# An antibody Fv against an acidic face of an anti-restriction nuclease

An aspartate near the C-terminus of the target, an anti-restriction nuclease, stood out in the starting complex. Set between a histidine and a tyrosine on a largely helical, acidic surface, it was where the antibody's first and second heavy-chain loops converged.

Target sequence: MIIDSQSVVQYTIKIDILEELYKFLPNLYYSIVNELVEELHLENNDFLIGTYKDLSKAGYFYVIPAPGKSIDDVLKTIMIYVHDYEIEDYFE

Starting Fv: VH: EVQLVESGGGLVQPGGSLRLSCAASGFTKPPRQMHWVRQSPGKGLEWVARILVGSGATRYADSVKGRFTISADTSKNTAYLQMNSLRAEDTAIYYCSRFEVYYGRSLPYWGQGTLVTVSS VL: DIQMTQSPILLSASVGDRVTITCRASQDIRSNLAWYQQRTNGSPRLLIYSASSLASGVPSRFSGSRSGTDFTLTISSLQPEDEADYYCQQNFGYPWTFGAGTKVEIK

This is the structural model for those sequences.
Amino acid sequence: MIIDSQSVVQYTIKIDILEELYKFLPNLYYSIVNELVEELHLENNDFLIGTYKDLSKAGYFYVIPAPGKSIDDVLKTIMIYVHDYEIEDYFE
Amino acid sequence: EVQLVESGGGLVQPGGSLRLSCAASGFTKPPRQMHWVRQSPGKGLEWVARILVGSGATRYADSVKGRFTISADTSKNTAYLQMNSLRAEDTAIYYCSRFEVYYGRSLPYWGQGTLVTVSS
Amino acid sequence: DIQMTQSPILLSASVGDRVTITCRASQDIRSNLAWYQQRTNGSPRLLIYSASSLASGVPSRFSGSRSGTDFTLTISSLQPEDEADYYCQQNFGYPWTFGAGTKVEIK
Repeated sequence: MIIDSQSVVQYTIKIDILEELYKFLPNLYYSIVNELVEELHLENNDFLIGTYKDLSKAGYFYVIPAPGKSIDDVLKTIMIYVHDYEIEDYFE
Repeated sequence: EVQLVESGGGLVQPGGSLRLSCAASGFTKPPRQMHWVRQSPGKGLEWVARILVGSGATRYADSVKGRFTISADTSKNTAYLQMNSLRAEDTAIYYCSRFEVYYGRSLPYWGQGTLVTVSS
Repeated sequence: DIQMTQSPILLSASVGDRVTITCRASQDIRSNLAWYQQRTNGSPRLLIYSASSLASGVPSRFSGSRSGTDFTLTISSLQPEDEADYYCQQNFGYPWTFGAGTKVEIK
């Protein structure tokens, strides 16, 4: 076989600071997470990201890197966007 | 004391360019999300642009998209609004403002504003 | 775009009166609504965030409430320094949008 055989792998990640935001400010959580997912898709073609509908999964995301893309690099990118919302300042 | 100070406004002919600056001081950390909002008699308060400094992600109002560019220089704690192809309807007081998560998604810090007049 | 319909446009009241300003969103914005005060020649000042939370340094005579897509700013006892323009603003989705404003005058 001469066709690229790299598989698409779905990851589940938890972003602790967003899970914590949900506990205290669920309405703000939804508005930030909705914007975060939109910004990531507008600026990046290297992965898909989405949320789970189950409320017990607040702070959890599914992530599907494009073929050949490292999950570690994708996570670094996601965290750059998360940090732009300064959520940690709320808890300091 | 935290402050935002806008500068760079002035009189310019239609089709001209101006670069506005917003200097931030008194914050313990560099702001990571900055907004421009303008105010005119005809349209009242109008959100113009926002930058997320780390990622570089930007958003613009449709009325300025393609003509205005928001940017930031974290080493100077300064945000900028480059305004090109200016039109009469861009005449307004331009405010910069800073997002803080403590206030939800509201804008608790505003500068004094800088006047931009586009007239021949 | 989310439209914010603010009323009244002009409100004239006496010192000590209870003043109510309303703002209606064209769609559900949850509690992502702010109220700003702007005095003559001044910059906007945040009064209320998240529909009902009072910003730091704002007198307790100001309050905000939400019923569905209808939002209310109340001044429980109008003071002379409250003469200003008042704006609601949604911050649920881009573009962020403002109401047209309410001018509050002291008669």

Residues are numbered sequentially along each chain, not by an antibody convention, and that aspartate is target D84. All structures and changes in binding described here were computed, not measured. Each candidate was built on the best design so far, the incumbent, and compared with it.

## Light-chain S31N

Light-chain S31, in CDR-L1, only grazed target N27. With asparagine there, the candidate ranked level with the incumbent and was not kept. The longer amide made the same marginal contact.

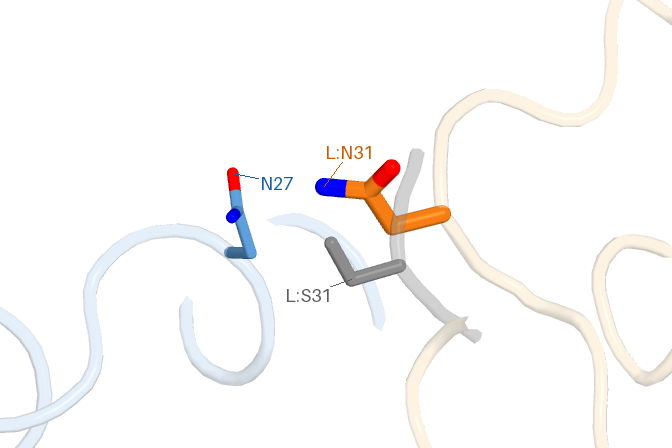
Light-chain S31N beside target N27, with the old side chain gray, the new one orange and target residues blue. In every panel, a dashed line is a polar contact in that particular model; the description keeps to bonds found in a majority of the models.

## Heavy-chain V101F

In CDR-H3, heavy-chain V101 lay loosely against target L28, I32, Y85, E86, I87 and Y90. Phenylalanine left predicted affinity about the same, so valine stayed. The ring packed against most of these residues and reached target L21, but the contacts did not explain why this brought no gain.

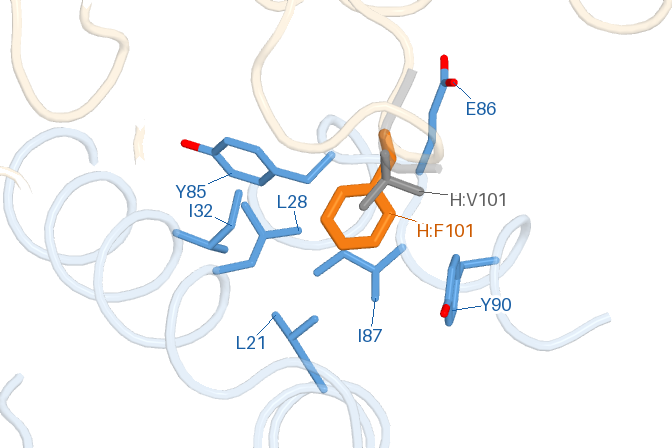
Heavy-chain V101F among target L21, L28, I32, I87 and Y90.

## Heavy-chain R98F

Heavy-chain R98, at the base of CDR-H3, formed a salt bridge with target E86. The phenylalanine candidate ranked far lower and was dropped. Its ring found no stable partner, heavy-chain R32 lost hydrogen bonds to target H83 and E86, and heavy-chain F99 left target Y85. The charge pair probably helped position the surrounding interface.

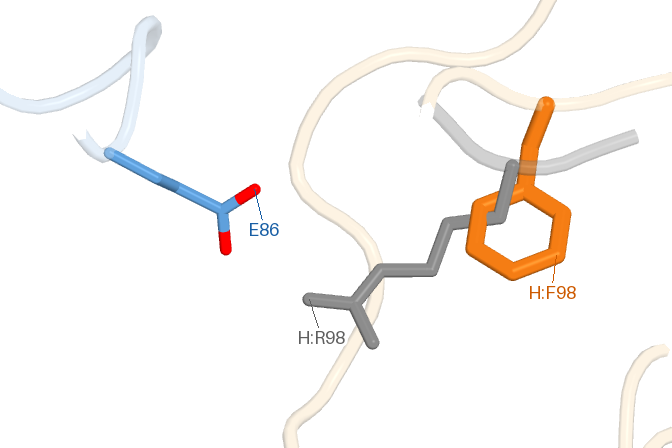
Heavy-chain R98F with target E86.

## Heavy-chain A57F

Heavy-chain A57, in CDR-H2, brushed target E39, E43 and Y81. By the model, phenylalanine made the Fv far less likely to bind, and alanine remained. No reliable bound structure emerged, so crowding by the ring is only a possible explanation.

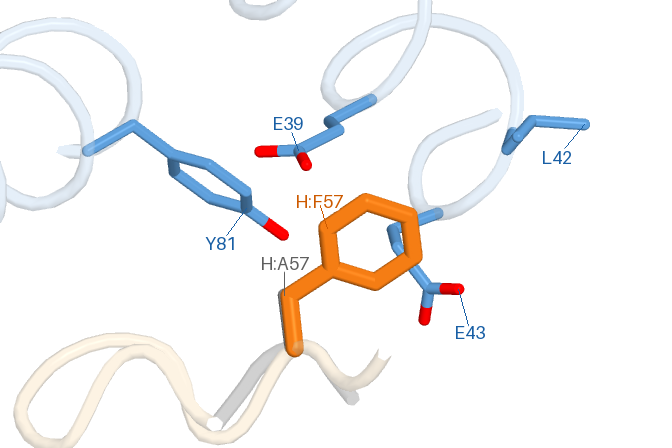
Heavy-chain A57F near target E39, L42, E43 and Y81.

## Heavy-chain R105G

Heavy-chain R105, in CDR-H3, rested on target L28 and S31 and formed a salt bridge with E35. Glycine raised predicted affinity, and this candidate became the incumbent. The glycine scarcely reached target L28, but heavy-chain V101 now packed there, heavy-chain R32 settled against target H83, and heavy-chain R98 also paired with target D89. Less bulk or a freer backbone may have let the loop seat better.

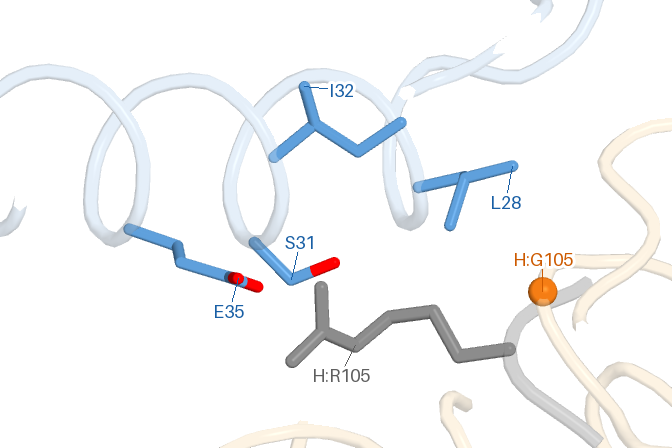
Heavy-chain R105G with target L28, S31, I32 and E35.

## Heavy-chain Y102S

Heavy-chain Y102, also in CDR-H3, leaned on target Y90. Serine ranked about equally and was not adopted. It only skimmed target D89 and Y90, while heavy-chain E100 came near the like-charged D89. The aromatic contact appeared dispensable.

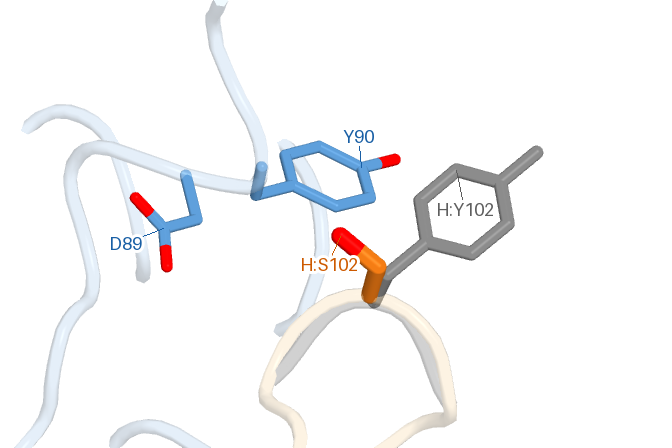
Heavy-chain Y102S beside target D89 and Y90.

## Heavy-chain P30S/Y102R

Heavy-chain P30, in CDR-H1, lightly touched target E86, and heavy-chain Y102 lay against target Y90. With serine and arginine in their places, predicted affinity was essentially unchanged, and the incumbent stood. Both contacts persisted, and the arginine formed no salt bridge, suggesting that positive charge needed a well-placed partner to help.

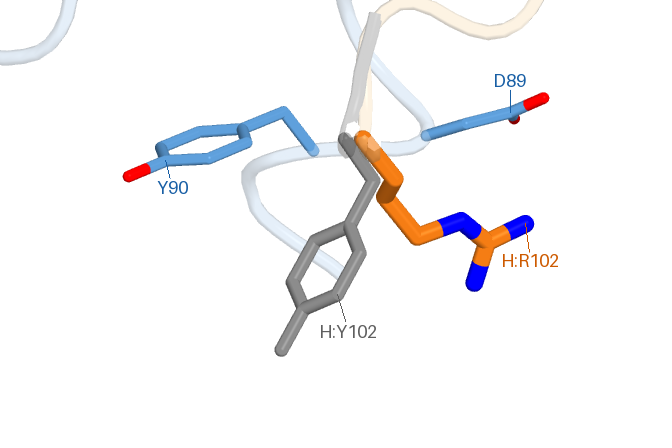
Heavy-chain Y102R beside target D89 and Y90.

## Heavy-chain R50S/Y102I

These substitutions replaced heavy-chain R50, which formed salt bridges from CDR-H2 to target E35 and E39, and heavy-chain Y102, which packed against target Y90. The pair ranked far lower and was discarded. Isoleucine still met Y90, but serine made no lasting contact, and heavy-chain R32 lost its backbone hydrogen bond to target E86. Since position 102 had tolerated other residues, the missing salt bridges were the likelier cause, though neither substitution was tested alone.

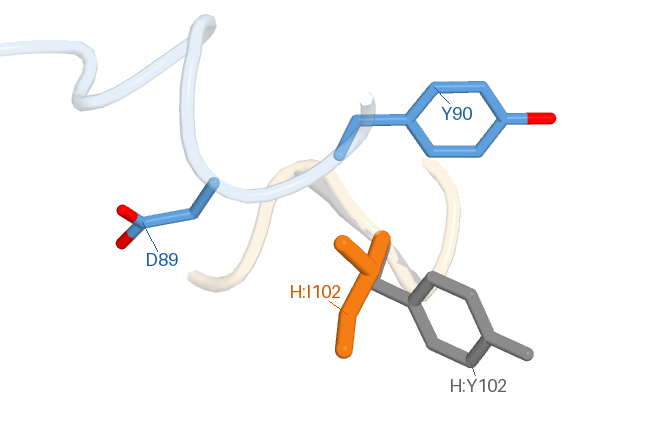
Heavy-chain Y102I beside target D89 and Y90.

## Heavy-chain G54L

Heavy-chain G54, in CDR-H2, made a backbone hydrogen bond to target D84. With leucine, the Fv was more likely to bind, by the model, and the substitution was carried forward. Leucine kept that bond and packed against target H83 and D84. Heavy-chain V53 gained its own backbone bond to D84, although heavy-chain R32 stopped packing against H83. The new side chain probably covered surface that glycine could not reach.

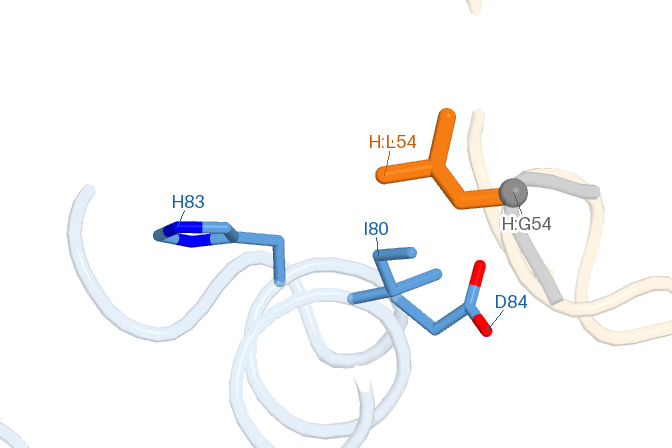
Heavy-chain G54L with target I80, H83 and D84.

## Heavy-chain R32G

From CDR-H1, heavy-chain R32 hydrogen-bonded to the backbone of target H83, lay across D84 and E86, and paired with E88. Predicted affinity was far lower with glycine, so arginine stayed. Only the residue's backbone bond to E86 survived, and heavy-chain R98 lost its salt bridge to target D89. Arginine's length and charge apparently both suited this acidic stretch.

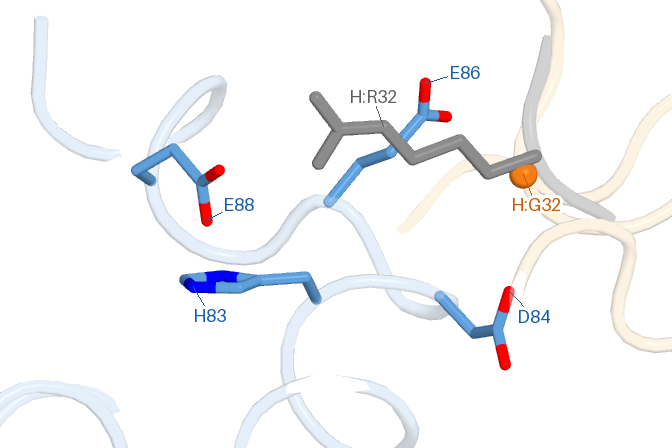
Heavy-chain R32G with target H83, D84, E86 and E88.

## Light-chain N32L/W96K

Light-chain N32, in CDR-L1, packed against target N27 and hydrogen-bonded to its backbone and to target S31. Light-chain W96, in CDR-L3, had no consistent target contact. The candidate carrying leucine and lysine ranked higher and became the incumbent. Leucine lay against target N27 and L28, lysine just reached target S31 and E35, and light-chain F92 gained a backbone hydrogen bond to target S31. Nonpolar packing and positive charge near E35 may each have helped, but their shares could not be separated.

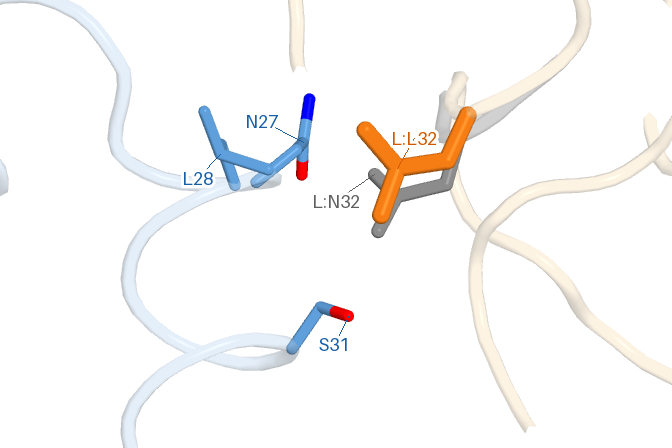
Light-chain N32L with target N27, L28 and S31.

## Heavy-chain R32G/V101F

Heavy-chain R32 still engaged target H83, D84, E86 and E88, while heavy-chain V101 now rested on target L28, I87 and Y90. Glycine and phenylalanine together ranked far lower, and neither was kept. The ring extended its packing to target L21, L25, I32 and E86, but the arginine's side-chain contacts vanished and heavy-chain L52 and R98 lost target Y85 and D89, respectively. Judging by the earlier single substitutions, removing the arginine probably drove the decline.

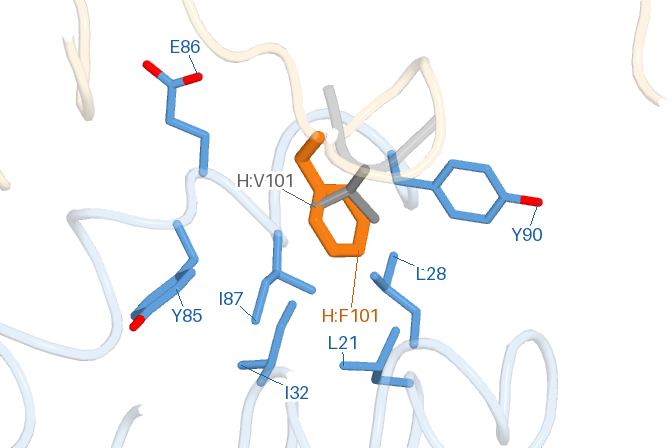
Heavy-chain V101F among target L21, L28, I32, E86, I87 and Y90.

## Heavy-chain S55D

Heavy-chain S55, in CDR-H2, sat against target Y81 and hydrogen-bonded to D84 through both backbone and side chain. The model judged the aspartate candidate far less likely to bind, leaving the incumbent in place. The complex could not be modelled with confidence, but repulsion between the new carboxylate and target D84 was a plausible cause.

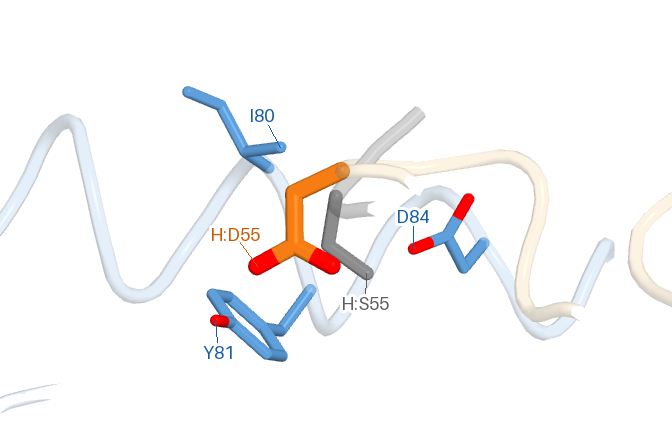
Heavy-chain S55D, laid onto the earlier design's pose, with target I80, Y81 and D84.

## Heavy-chain S55N

The same serine, against target Y81 and D84, was next changed to asparagine. Predicted affinity fell sharply, and serine was retained. Asparagine made the same kinds of local contact, so these did not explain the result. Elsewhere, heavy-chain R98 lost target D89 and light-chain R30 lost its hydrogen bond to target N27. Because a neutral replacement also fared badly, size may have mattered here beyond charge.

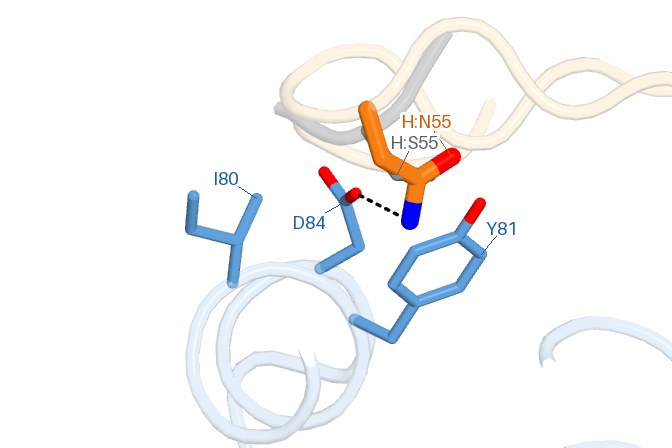
Heavy-chain S55N with target I80, Y81 and D84.

## Heavy-chain L54I/light-chain Y94W

Heavy-chain L54 covered target H83 and D84, and light-chain Y94, in CDR-L3, rested on target E35. With isoleucine and tryptophan, the candidate ranked lower and was set aside. Tryptophan added a hydrogen bond to E35, while isoleucine held D84 but lost H83. Its β-branched shape may have fitted less well, although either substitution could have been responsible.

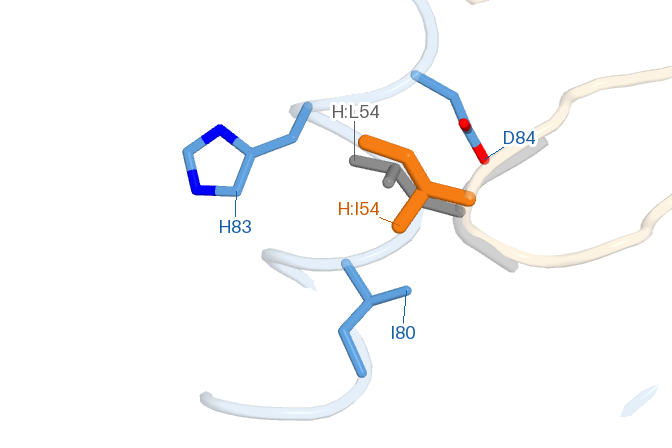
Heavy-chain L54I with target I80, H83 and D84.

## Heavy-chain V101Y

Heavy-chain V101 occupied the nonpolar patch of target L28, I87 and Y90. Tyrosine gave far lower predicted affinity and was not adopted. It packed against target L28, I32 and Y85 and hydrogen-bonded to E35 and, by a backbone bond, to Y90. Meanwhile heavy-chain R32 lost its backbone bond to target E86, and heavy-chain L52 and R98 lost target Y85 and D89. Phenylalanine had been tolerated in the starting design, so accommodating the hydroxyl may have displaced the interface.

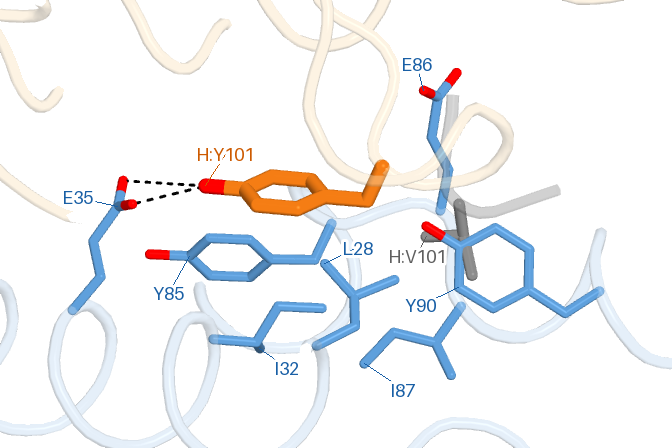
Heavy-chain V101Y among target L28, I32, E35, Y85, I87 and Y90.

## The resulting design and what the target wants

The best design combined heavy-chain G54L/R105G with light-chain N32L/W96K. It ranked far higher than the start, and its interface was predicted with confidence.

Final Fv: VH: EVQLVESGGGLVQPGGSLRLSCAASGFTKPPRQMHWVRQSPGKGLEWVARILVLSGATRYADSVKGRFTISADTSKNTAYLQMNSLRAEDTAIYYCSRFEVYYGGSLPYWGQGTLVTVSS VL: DIQMTQSPILLSASVGDRVTITCRASQDIRSLLAWYQQRTNGSPRLLIYSASSLASGVPSRFSGSRSGTDFTLTISSLQPEDEADYYCQQNFGYPKTFGAGTKVEIK

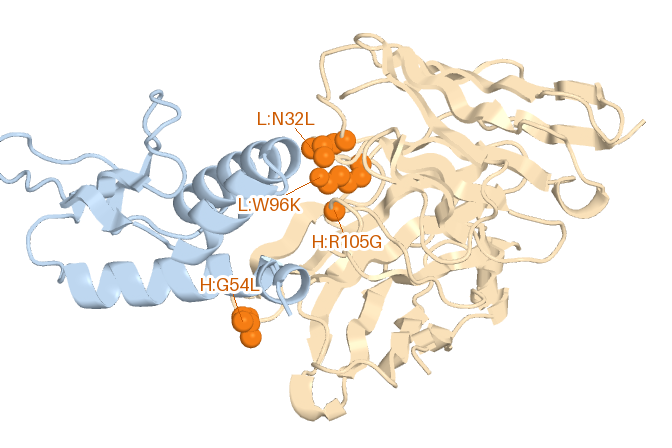
The final complex, with the target pale blue, the binder pale orange and side chains that differ from the start as orange spheres.

The predictions favored arginines placed against particular target acids: heavy-chain R32 along H83 to E88, heavy-chain R98 at E86 and D89, and probably heavy-chain R50 at E35 and E39. A salt bridge did not guarantee an advantage, since glycine outranked arginine at heavy-chain 105. Around target D84, they favored leucine at heavy-chain 54 and a small serine at 55. Valine sufficed at heavy-chain 101, while 102 tolerated varied chemistry. On the light chain, leucine at 32 and lysine at 96 were favored as a pair.

The predictions argued against removing the anchoring arginines, and against aspartate or asparagine at heavy-chain 55, phenylalanine at 57 and tyrosine at 101. Overall, they favored added packing that left the polar network around target D84 and E86 intact.